# Antibody Fv mutations against a DUF1508 domain-containing protein

An arginine near the target's C terminus stood out in this site, forming salt bridges with both chains of the starting antibody Fv. The target was a DUF1508 domain-containing protein from an Actinomycetes bacterium. Nothing was measured at the bench: all structures and binding outcomes were computed.

Target sequence: MRILIDRDSNGHYRWRLVRRTPHGADVLARGVRGYPDERSCQDAAGLVGRASGEAMLIVQRSDGHWQWAISGPDGERLAESPAIFTDAAACGRALEDLRRASNGARTG

Starting design: VH: QVQLVQSGAEVKKPGSSVKVSCKASGGTSSNYYFSWVRQAPGQGLEWMGGIRTRYGTANYAQKFQGRVTITADESTSTAYMELSSLRSEDTAVYYCARIYSFAFYALDIWGQGTMVTVSS VL: DIQMTQSPSTLSASVGDRVTITCRASRDTNGLVAWYQQKPGKAPKLLIYLADVLESGVPSRFSGSGSGTEFTLTISSLQPDDFATYYCQQGDPNLHFTFGGGTKVEIK

Predicted starting complex, target first:
């Protein structure tokens, strides 16, 4: 897994977490905020990769579908799933699979 | 590894109150969701309520609304459950447990339990 | 609050038997169902979460399945260590939790 950083139409930097595949890359997570410079974007992506379990949640959208999110220390939303899910368990499993691929152990 | 350590056993008279503590140690986060679950002798598990330590907002099972007060101290990673107007049917083991994340809604770590005996 | 009806309440079985325990919810759980094992004098132990995800360290003879309102815990070949009481549990996005009544698995 690796972090890609792109500049958006407003000149801000955004990050995506990707996994290489034979046909390209799967986007596993994306940052929800734009950052003024590449360094602050890189630091934010690193913080999300070290998020503990209490920062991880699933959210039901107004259309009834589900999306996972990762919250920052101040409650701000830092990351989200690139896809939406028809049920909560599938959404939770996607986040759990990402956590296991990143660390493999639950810690406080 | 995170551990949940509860206060010791208590013997109480009917009509009194009991306050049980639950301290999380060994973790890097100060923002836990603690859940309180009781079990009367020979009976099943019964969820009472819970609290996030950072925000201090408690949720209660309808059955216990008005008799239970759950509080937390983020600085010590400790939650408290106070049950008032005790009756003999409140005799039970009281557990605290943690939700690891709001993506799972499961209690992955449990305290050792605190026996509360209410005797007339 | 969702009500969880667990069956059977008591089950007699021999080592090597396939054991099936069922939990039914009063309404759709979105797959947010967990299973616990409890031995006398001990705190419950998480076995399965998100309906079918095995907790780390739980033997592969344990499995979970189900969706909507009906969920099953299966032990493919019962072992001496598996004589215990099992509970299903549902959580919801409002952080209200409900346990099933439990299933005691006893030696036949």
């Amino acid at each position: 897994m690796r972090i890609l950083i792109d500049r958006d139409s407003n000149g801000h930097y955004r990050w995506r977490l990707v996994r290489r595949t034979p046909h390209g890359a799967d986007v596993l997570a994306r940052g929800v905020r734009g950052y003024p410079d590449e360094r602050s974007c890189q630091d934010a992506a690193g913080l999300v990769g070290r998020a503990s379990g209490e920062a991880m949640l699933i959210v039901q959208r107004s259309d009834g579908h589900w999306q996972w999110a990762i919250s920052g220390p101040d409650g701000e939303r830092l990351a989200e799933s690139p896809a939406i899910f028809t049920d909560a368990a599938a959404c939770g499993r996607a986040l759990e699979d990402l956590r296991r691929a990143s660390n493999g152990a639950r810690t406080g | 590894q995170v551990q949940l350590v509860q206060s010791g056993a208590e013997v109480k008279k009917p009509g009194s109150s009991v306050k049980v503590s639950c301290k999380a140690s060994g973790g890097t986060s100060s923002n836990y969701y603690f859940s309180w679950v009781r079990q009367a002798p020979g009976q099943g598990l019964e969820w009472m309520g819970g609290i996030r330590t950072r925000y201090g907002t408690a949720n209660y099972a309808q059955k216990f609304q008005g008799r239970v007060t759950i509080t937390a101290d983020e600085s010590t990673s400790t939650a408290y459950m106070e049950l008032s107007s005790l009756r003999s049917e409140d005799t039970a083991v009281y557990y605290c447990a943690r939700i690891y994340s709001f993506a799972f809604y499961a209690l992955d770590i449990w305290g050792q339990g605190t026996m509360v005996t209410v005797s007339s | 609050d969702i009500q969880m009806t667990q069956s059977p309440s008591t089950l007699s079985a021999s080592v090597g038997d396939r054991v099936t325990i069922t939990c039914r919810a009063s309404r759709d759980t979105n797959g947010l169902v967990a299973w616990y094992q409890q031995k006398p004098g001990k705190a419950p132990k998480l076995l399965i979460y998100l309906a079918d995800v095995l907790e780390s360290g739980v033997p592969s003879r344990f499995s979970g399945s189900g969706s909507g309102t009906e969920f099953t815990l299966t032990i493919s070949s019962l072992q001496p260590d598996d004589f215990a009481t099992y509970y299903c549990q549902q959580g919801d996005p409002n952080l209200h939790f409900t346990f099933g009544g439990g299933t005691k698995v006893e030696i036949k």

Numbering ran sequentially along each chain, without an antibody scheme. Each design was made from, and compared with, the best so far, called the reference.

## The target's strand edge and Trp66

Heavy-chain Phe102His + light-chain Leu32Trp was predicted to make recognition of the target deteriorate sharply. Phe102 had paired its backbone with target Met56 and rested on target Leu57, while Leu32 had touched target Ala88. The mutant could not be placed reliably, and neither mutation could be blamed alone.

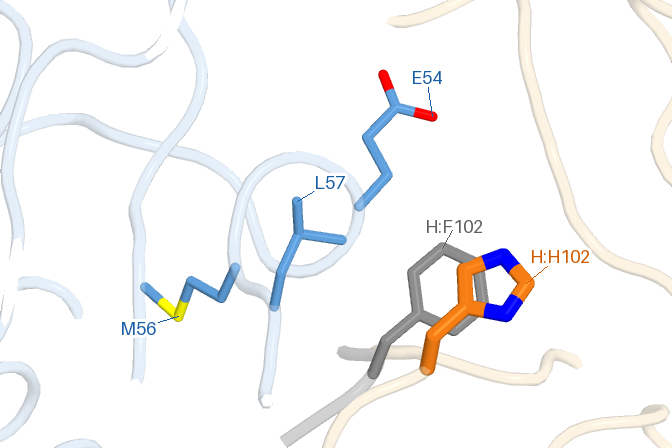
Heavy-chain Phe102His, with the old side chain gray, the new one orange, and target Glu54, Met56 and Leu57 blue. Here and below, any dashes link polar atoms that lie close in one sampled model; the text counts only contacts that most of the models share.

Heavy-chain Phe102Arg gave what was likely a far better binder than the reference, and was carried forward. Arginine kept the old contacts and added a backbone hydrogen bond to target Ile58, while heavy-chain Ala103 settled against target Met56 and Leu57. No salt bridge appeared, so the flexible side chain may have helped by letting the loop lie closer along the strand than a ring allowed.

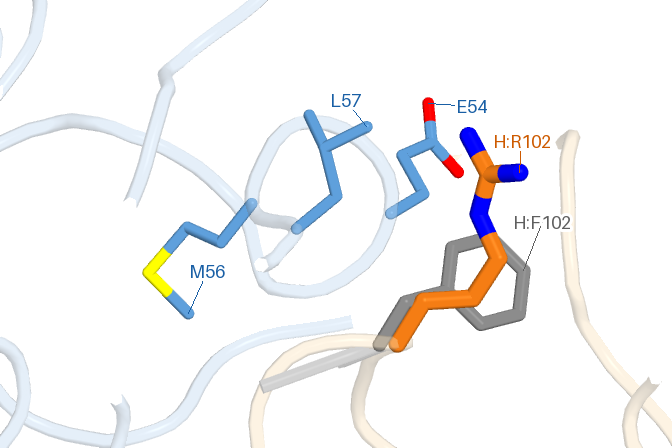
Heavy-chain Phe102Arg beside target Glu54, Met56 and Leu57.

Introduced next, light-chain Asn30Gln + Pro93Val was a predicted improvement for binding, and became the reference. Asn30 had touched target Ala88 and bonded to the backbone of target Ala89. The longer glutamine kept these contacts, hydrogen-bonded to target Trp66 and Ala88, and lay against target Trp66 and Asp87. Val93 also met that tryptophan, which Pro93 had not steadily touched in the preceding reference. Either mutation could have supplied the gain.

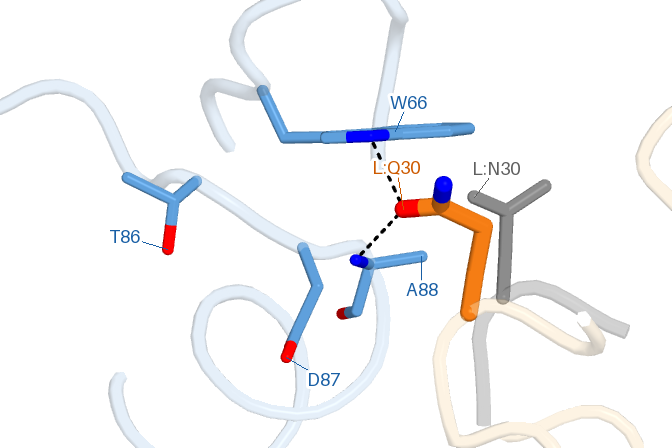
Light-chain Asn30Gln beside target Trp66, Thr86, Asp87 and Ala88.

## The target's tail and the interface rim

The computed outcome of heavy-chain Tyr100Asp + light-chain Asp52Gln was a large loss of binding. Tyr100 had lain against target Gly53 and Arg106, whereas the short aspartate found no lasting partner. Gln52 still touched target Arg93 but lacked the salt bridge. Heavy-chain Arg102 and Ala103 also lost strand contacts, suggesting that the ring had braced the loop.

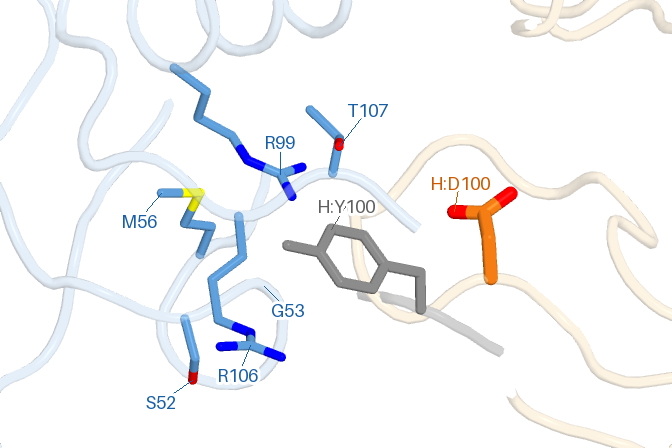
Heavy-chain Tyr100Asp beside target Gly53, Arg99 and Arg106.

With heavy-chain Leu107Phe, binding was expected to be comparable. Neither side chain steadily touched the target. Heavy-chain Tyr100 gained a hydrogen bond to the backbone of target Gly53 while heavy-chain Phe104 lost contact with target Glu96, perhaps an even trade.

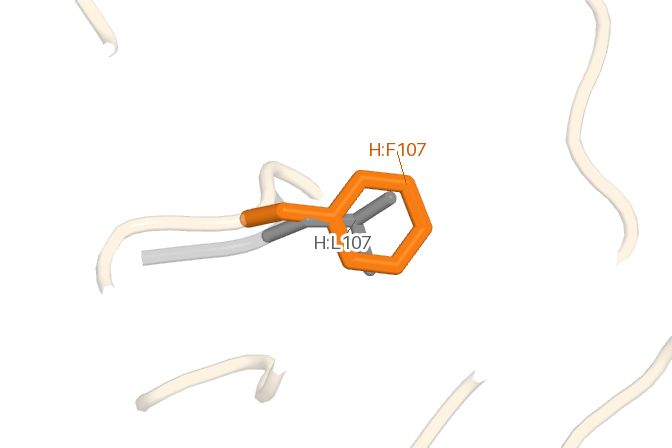
Heavy-chain Leu107Phe, with no target residue near enough to draw.

After light-chain Thr29Val, recognition was predicted to continue essentially unaltered. A methyl replaced a hydroxyl at a position with no lasting target contact before or after.

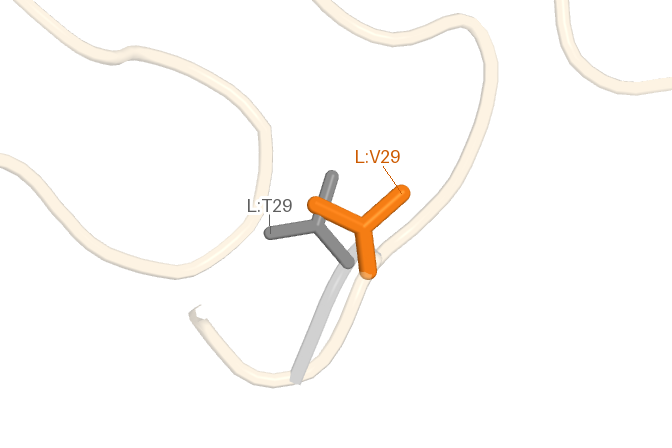
Light-chain Thr29Val, with no target residue within drawing range.

Heavy-chain Tyr100Thr + light-chain Leu32Tyr was modelled as a far poorer binder than the reference, with no trustworthy binding geometry. Tyr100 had covered target Gly53 and Arg106, and Leu32 had met target Ala88. Losing the first ring, crowding that alanine with a new one, or both, could have been responsible.

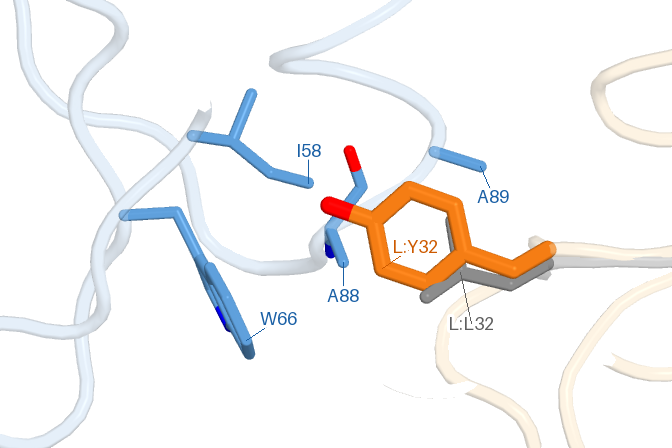
Light-chain Leu32Tyr overlaid on the reference pose, beside target Ile58, Trp66, Ala88 and Ala89.

Heavy-chain Tyr32Ser + light-chain Asp52Trp was a neutral change for predicted binding. Serine gave up the tyrosine's hydrogen bond and packing with target Gly108. Tryptophan lay against target Arg93 without the aspartate's salt bridge. Both old interactions seemed dispensable, although the broad indole may have compensated.

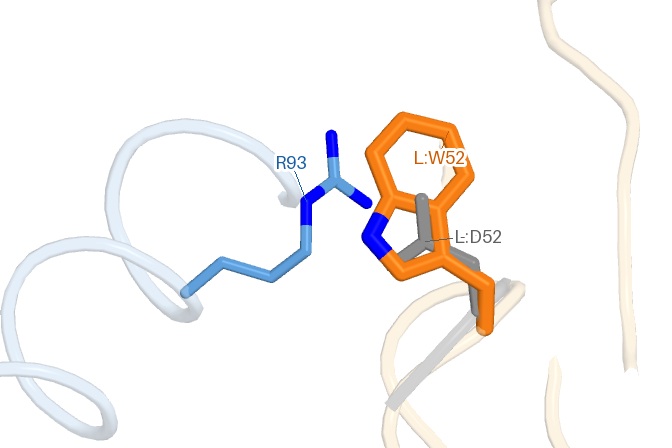
Light-chain Asp52Trp beside target Arg93.

## Between the strand and the helix

The modelled outcome of heavy-chain Ala103Gly + light-chain Leu50Ile was a loss of binding. Alanine had fitted against target Met56 and Leu57, where glycine only grazed the surface. Isoleucine stayed on target Gly92 and Arg93 but lost the hydrogen bond from its backbone to that arginine. The missing methyl or the altered branching could each have loosened the fit.

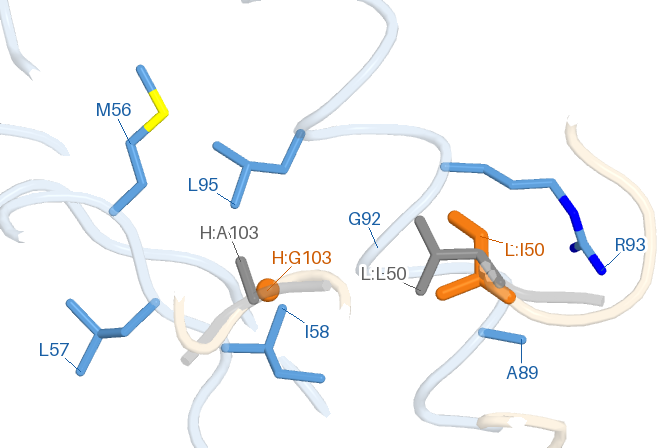
Heavy-chain Ala103Gly + light-chain Leu50Ile beside target Met56, Leu57, Gly92 and Arg93.

With heavy-chain Phe104Gly, binding was expected to be far poorer. The phenylalanine had spanned target Met56 on the strand and target Glu96 on the helix, and without it no dependable complex emerged. This single mutation suggested that the ring filled the space between them, though glycine may also have slackened the loop.

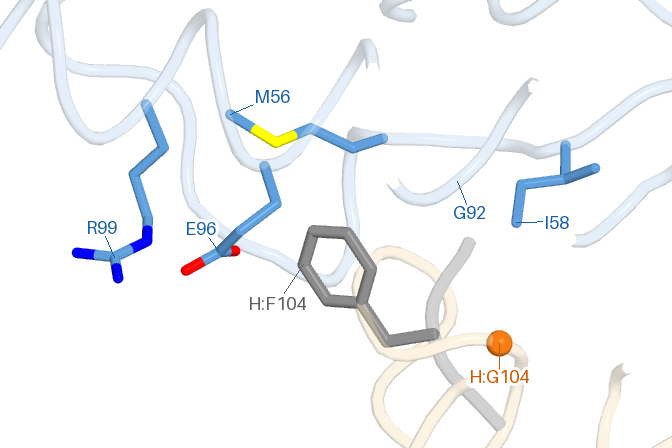
Heavy-chain Phe104Gly beside target Met56, Ile58, Gly92, Glu96 and Arg99.

Light-chain Val53Leu was predicted to leave recognition much as it was. Leucine kept valine's contact with target Arg93 and also reached target Glu96, to no evident benefit.

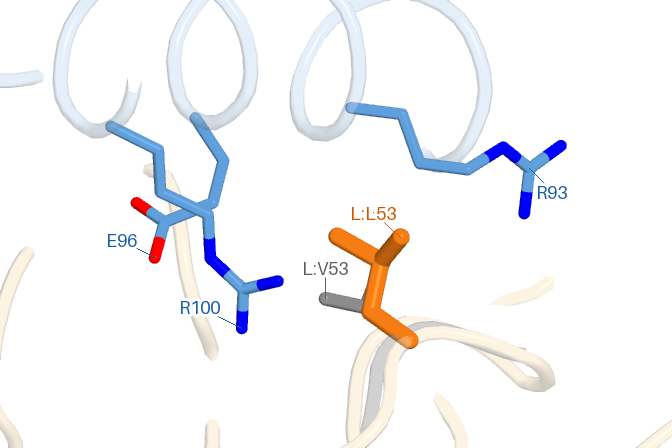
Light-chain Val53Leu beside target Arg93, Glu96 and Arg100.

Heavy-chain Arg98Ile + Tyr105Thr came out as a far poorer binder in the prediction. Arg98 had hydrogen-bonded to the backbone of target Thr107, and Tyr105 had leaned on target Ile58. The shorter, branched replacements may have reached neither, but the mutant's position was too uncertain to tell.

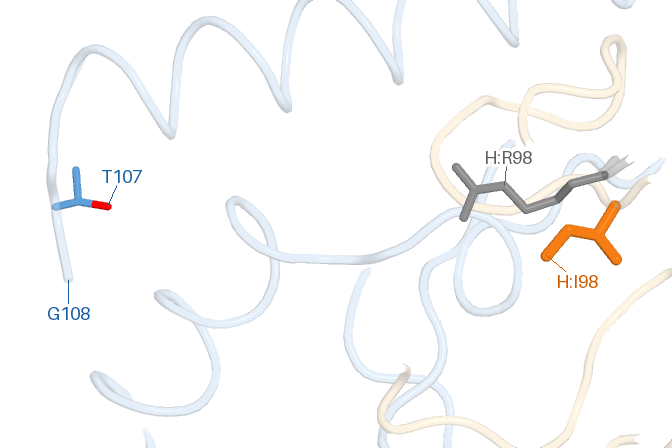
Heavy-chain Arg98Ile beside target Thr107 and Gly108.

## Around target Arg106 and Glu54

Introduced together, heavy-chain Tyr55Asn + light-chain Glu55Asp was computed to be neutral for binding. The heavy-chain position had no stable contact in either form. On the light chain, the shorter acid preserved the salt bridge to target Arg106, so length apparently mattered little.

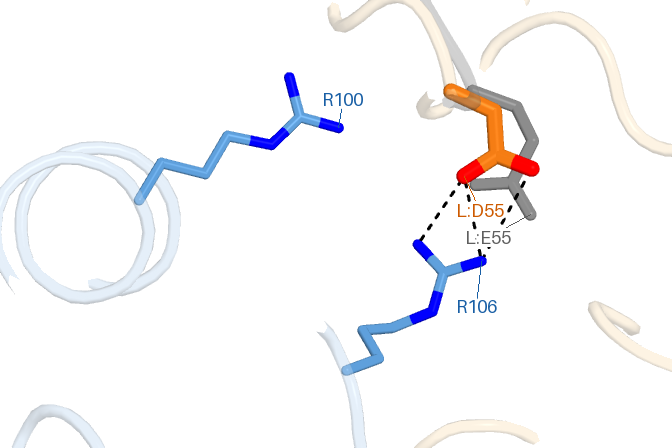
Light-chain Glu55Asp beside target Arg100 and Arg106.

The predicted outcome of heavy-chain Ser101Ala + Arg102Tyr was a loss of binding. Alanine kept serine's contact with target Gly53 and added target Met56. Tyrosine stayed on target Leu57 and reached target Glu54, but the backbone bond to target Ile58 disappeared, as did the contact of heavy-chain Ala103 with target Met56. This fitted the idea that a ring at 102 hindered strand pairing, without excluding a role for Ala101.

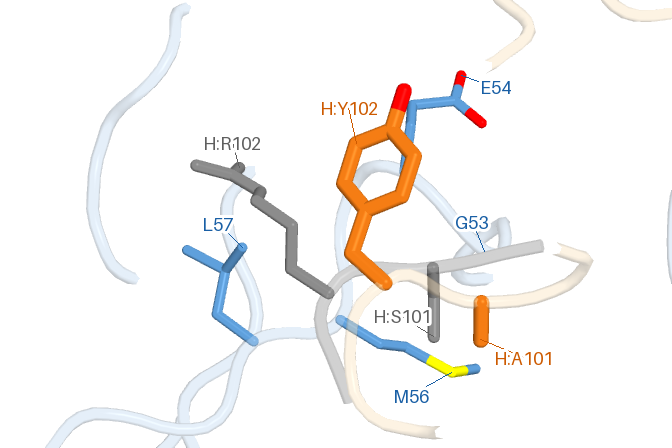
Heavy-chain Ser101Ala + Arg102Tyr beside target Gly53, Glu54, Met56 and Leu57.

With light-chain Tyr49Asp + Leu50Glu, binding was expected to be much poorer, and no convincing arrangement was found. The framework tyrosine had hydrogen-bonded to target Glu96, Arg100 and Arg106, and the leucine had covered target Gly92 and Arg93. Despite those arginines, acids probably could not replace this reach and packing, and target Glu96 may have repelled them.

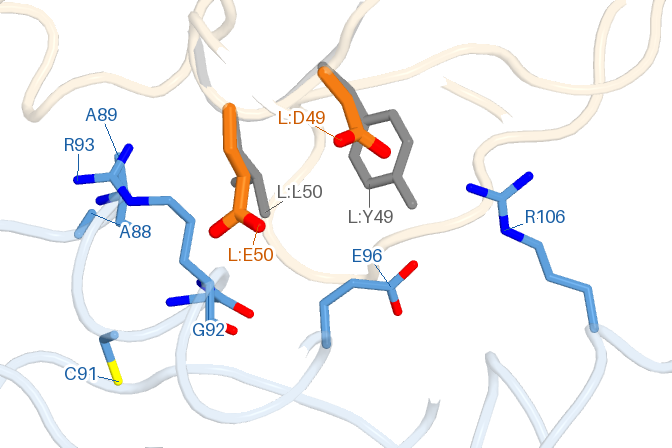
Light-chain Tyr49Asp + Leu50Glu overlaid on the reference pose, beside target Gly92, Arg93, Glu96 and Arg106.

After heavy-chain Arg98Ser + Ser101Trp, modelled recognition deteriorated greatly. Ser98 lacked the arginine's bond to target Thr107. Trp101 extended from target Gly53 to target Met56 and Arg99, yet heavy-chain Arg102 lost its backbone bond to target Ile58, and light-chain Leu54 its bond to target Arg100. The added bulk may have wedged the surfaces apart, though its effect was not isolated.

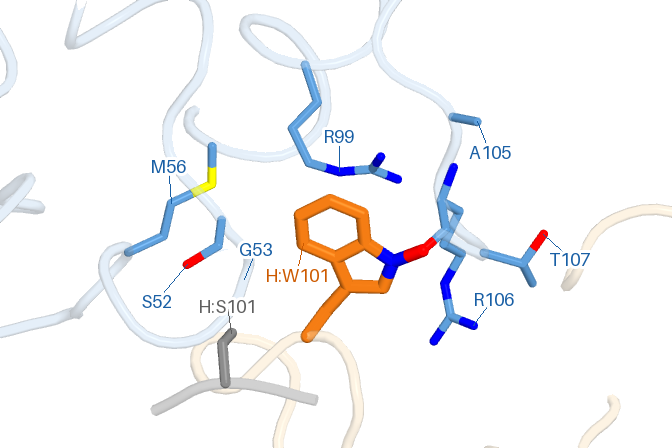
Heavy-chain Ser101Trp beside target Gly53, Met56, Arg99 and Arg106.

Heavy-chain Asp108Ile + light-chain Glu55Asn was predicted to be a poorer binder than the reference. Both acids had formed salt bridges with target Arg106; isoleucine held no contact, and asparagine merely brushed target Arg100. New polar contacts elsewhere, including a salt bridge from heavy-chain Arg98 to target Glu54, apparently failed to compensate.

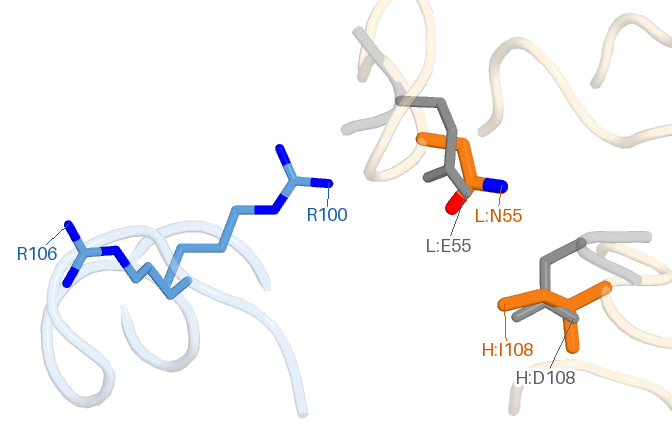
Heavy-chain Asp108Ile + light-chain Glu55Asn beside target Arg100 and Arg106.

Heavy-chain Ser29Thr was a neutral change for computed binding. Threonine retained the hydrogen bond to target Glu54 and the backbone pairing with target Gly108, and extra packing on that terminal residue made no clear difference.

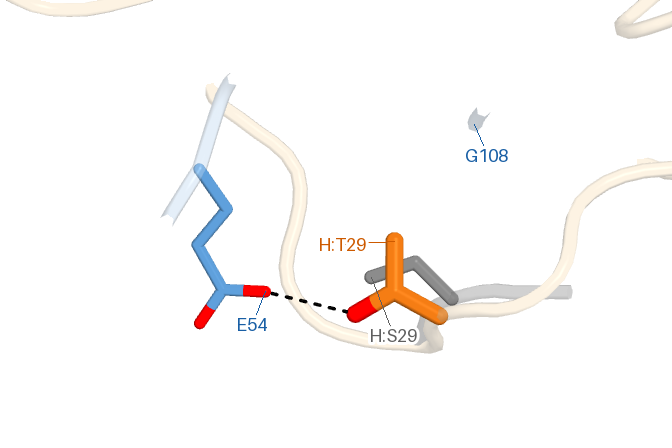
Heavy-chain Ser29Thr beside target Glu54 and Gly108.

## The interface as a whole

The best design carried heavy-chain Phe102Arg and light-chain Asn30Gln + Pro93Val. It was predicted to bind far better than the start, with moderate confidence in its interface.

Final design: VH: QVQLVQSGAEVKKPGSSVKVSCKASGGTSSNYYFSWVRQAPGQGLEWMGGIRTRYGTANYAQKFQGRVTITADESTSTAYMELSSLRSEDTAVYYCARIYSRAFYALDIWGQGTMVTVSS VL: DIQMTQSPSTLSASVGDRVTITCRASRDTQGLVAWYQQKPGKAPKLLIYLADVLESGVPSRFSGSGSGTEFTLTISSLQPDDFATYYCQQGDVNLHFTFGGGTKVEIK

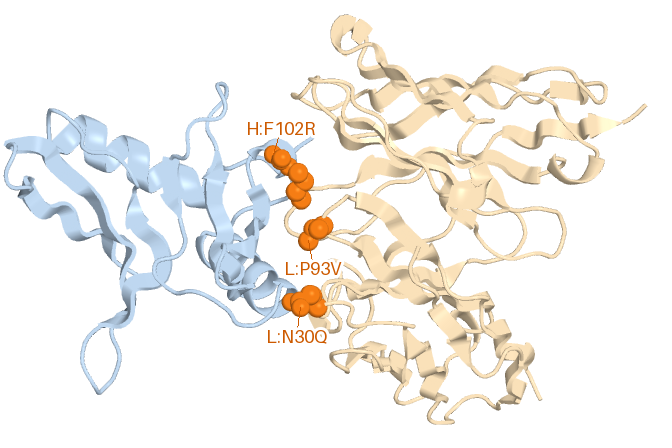
The final complex, with the target pale blue, the binder pale orange and side chains differing from the start as orange spheres.

The predictions favored a heavy-chain CDR3 lying closely along the target's strand from Met56 to Ile58, with arginine rather than a ring at 102 and a space-filling phenylalanine at 104. Single mutations supported those choices. Paired mutations suggested, less firmly, keeping heavy-chain Arg98, tyrosines at 100 and 105, a small residue at 101 and alanine at 103.

On the light chain, they favored Gln30 with Val93 around target Trp66, the hydrogen-bonding Tyr49 and nonpolar Leu50 on the helix, and a modestly sized Leu32. Target Arg106 was best met by acids at heavy-chain 108 and light-chain 55, the latter accepting aspartate or glutamate.

The changes to avoid were those seen in poorer designs: glycine at heavy-chain 103 or 104, large rings at heavy-chain 101 or light-chain 32, acids at light-chain 49 and 50, and removal of both acidic partners of target Arg106. Extra packing at heavy-chain 29 or light-chain 53 brought no predicted gain.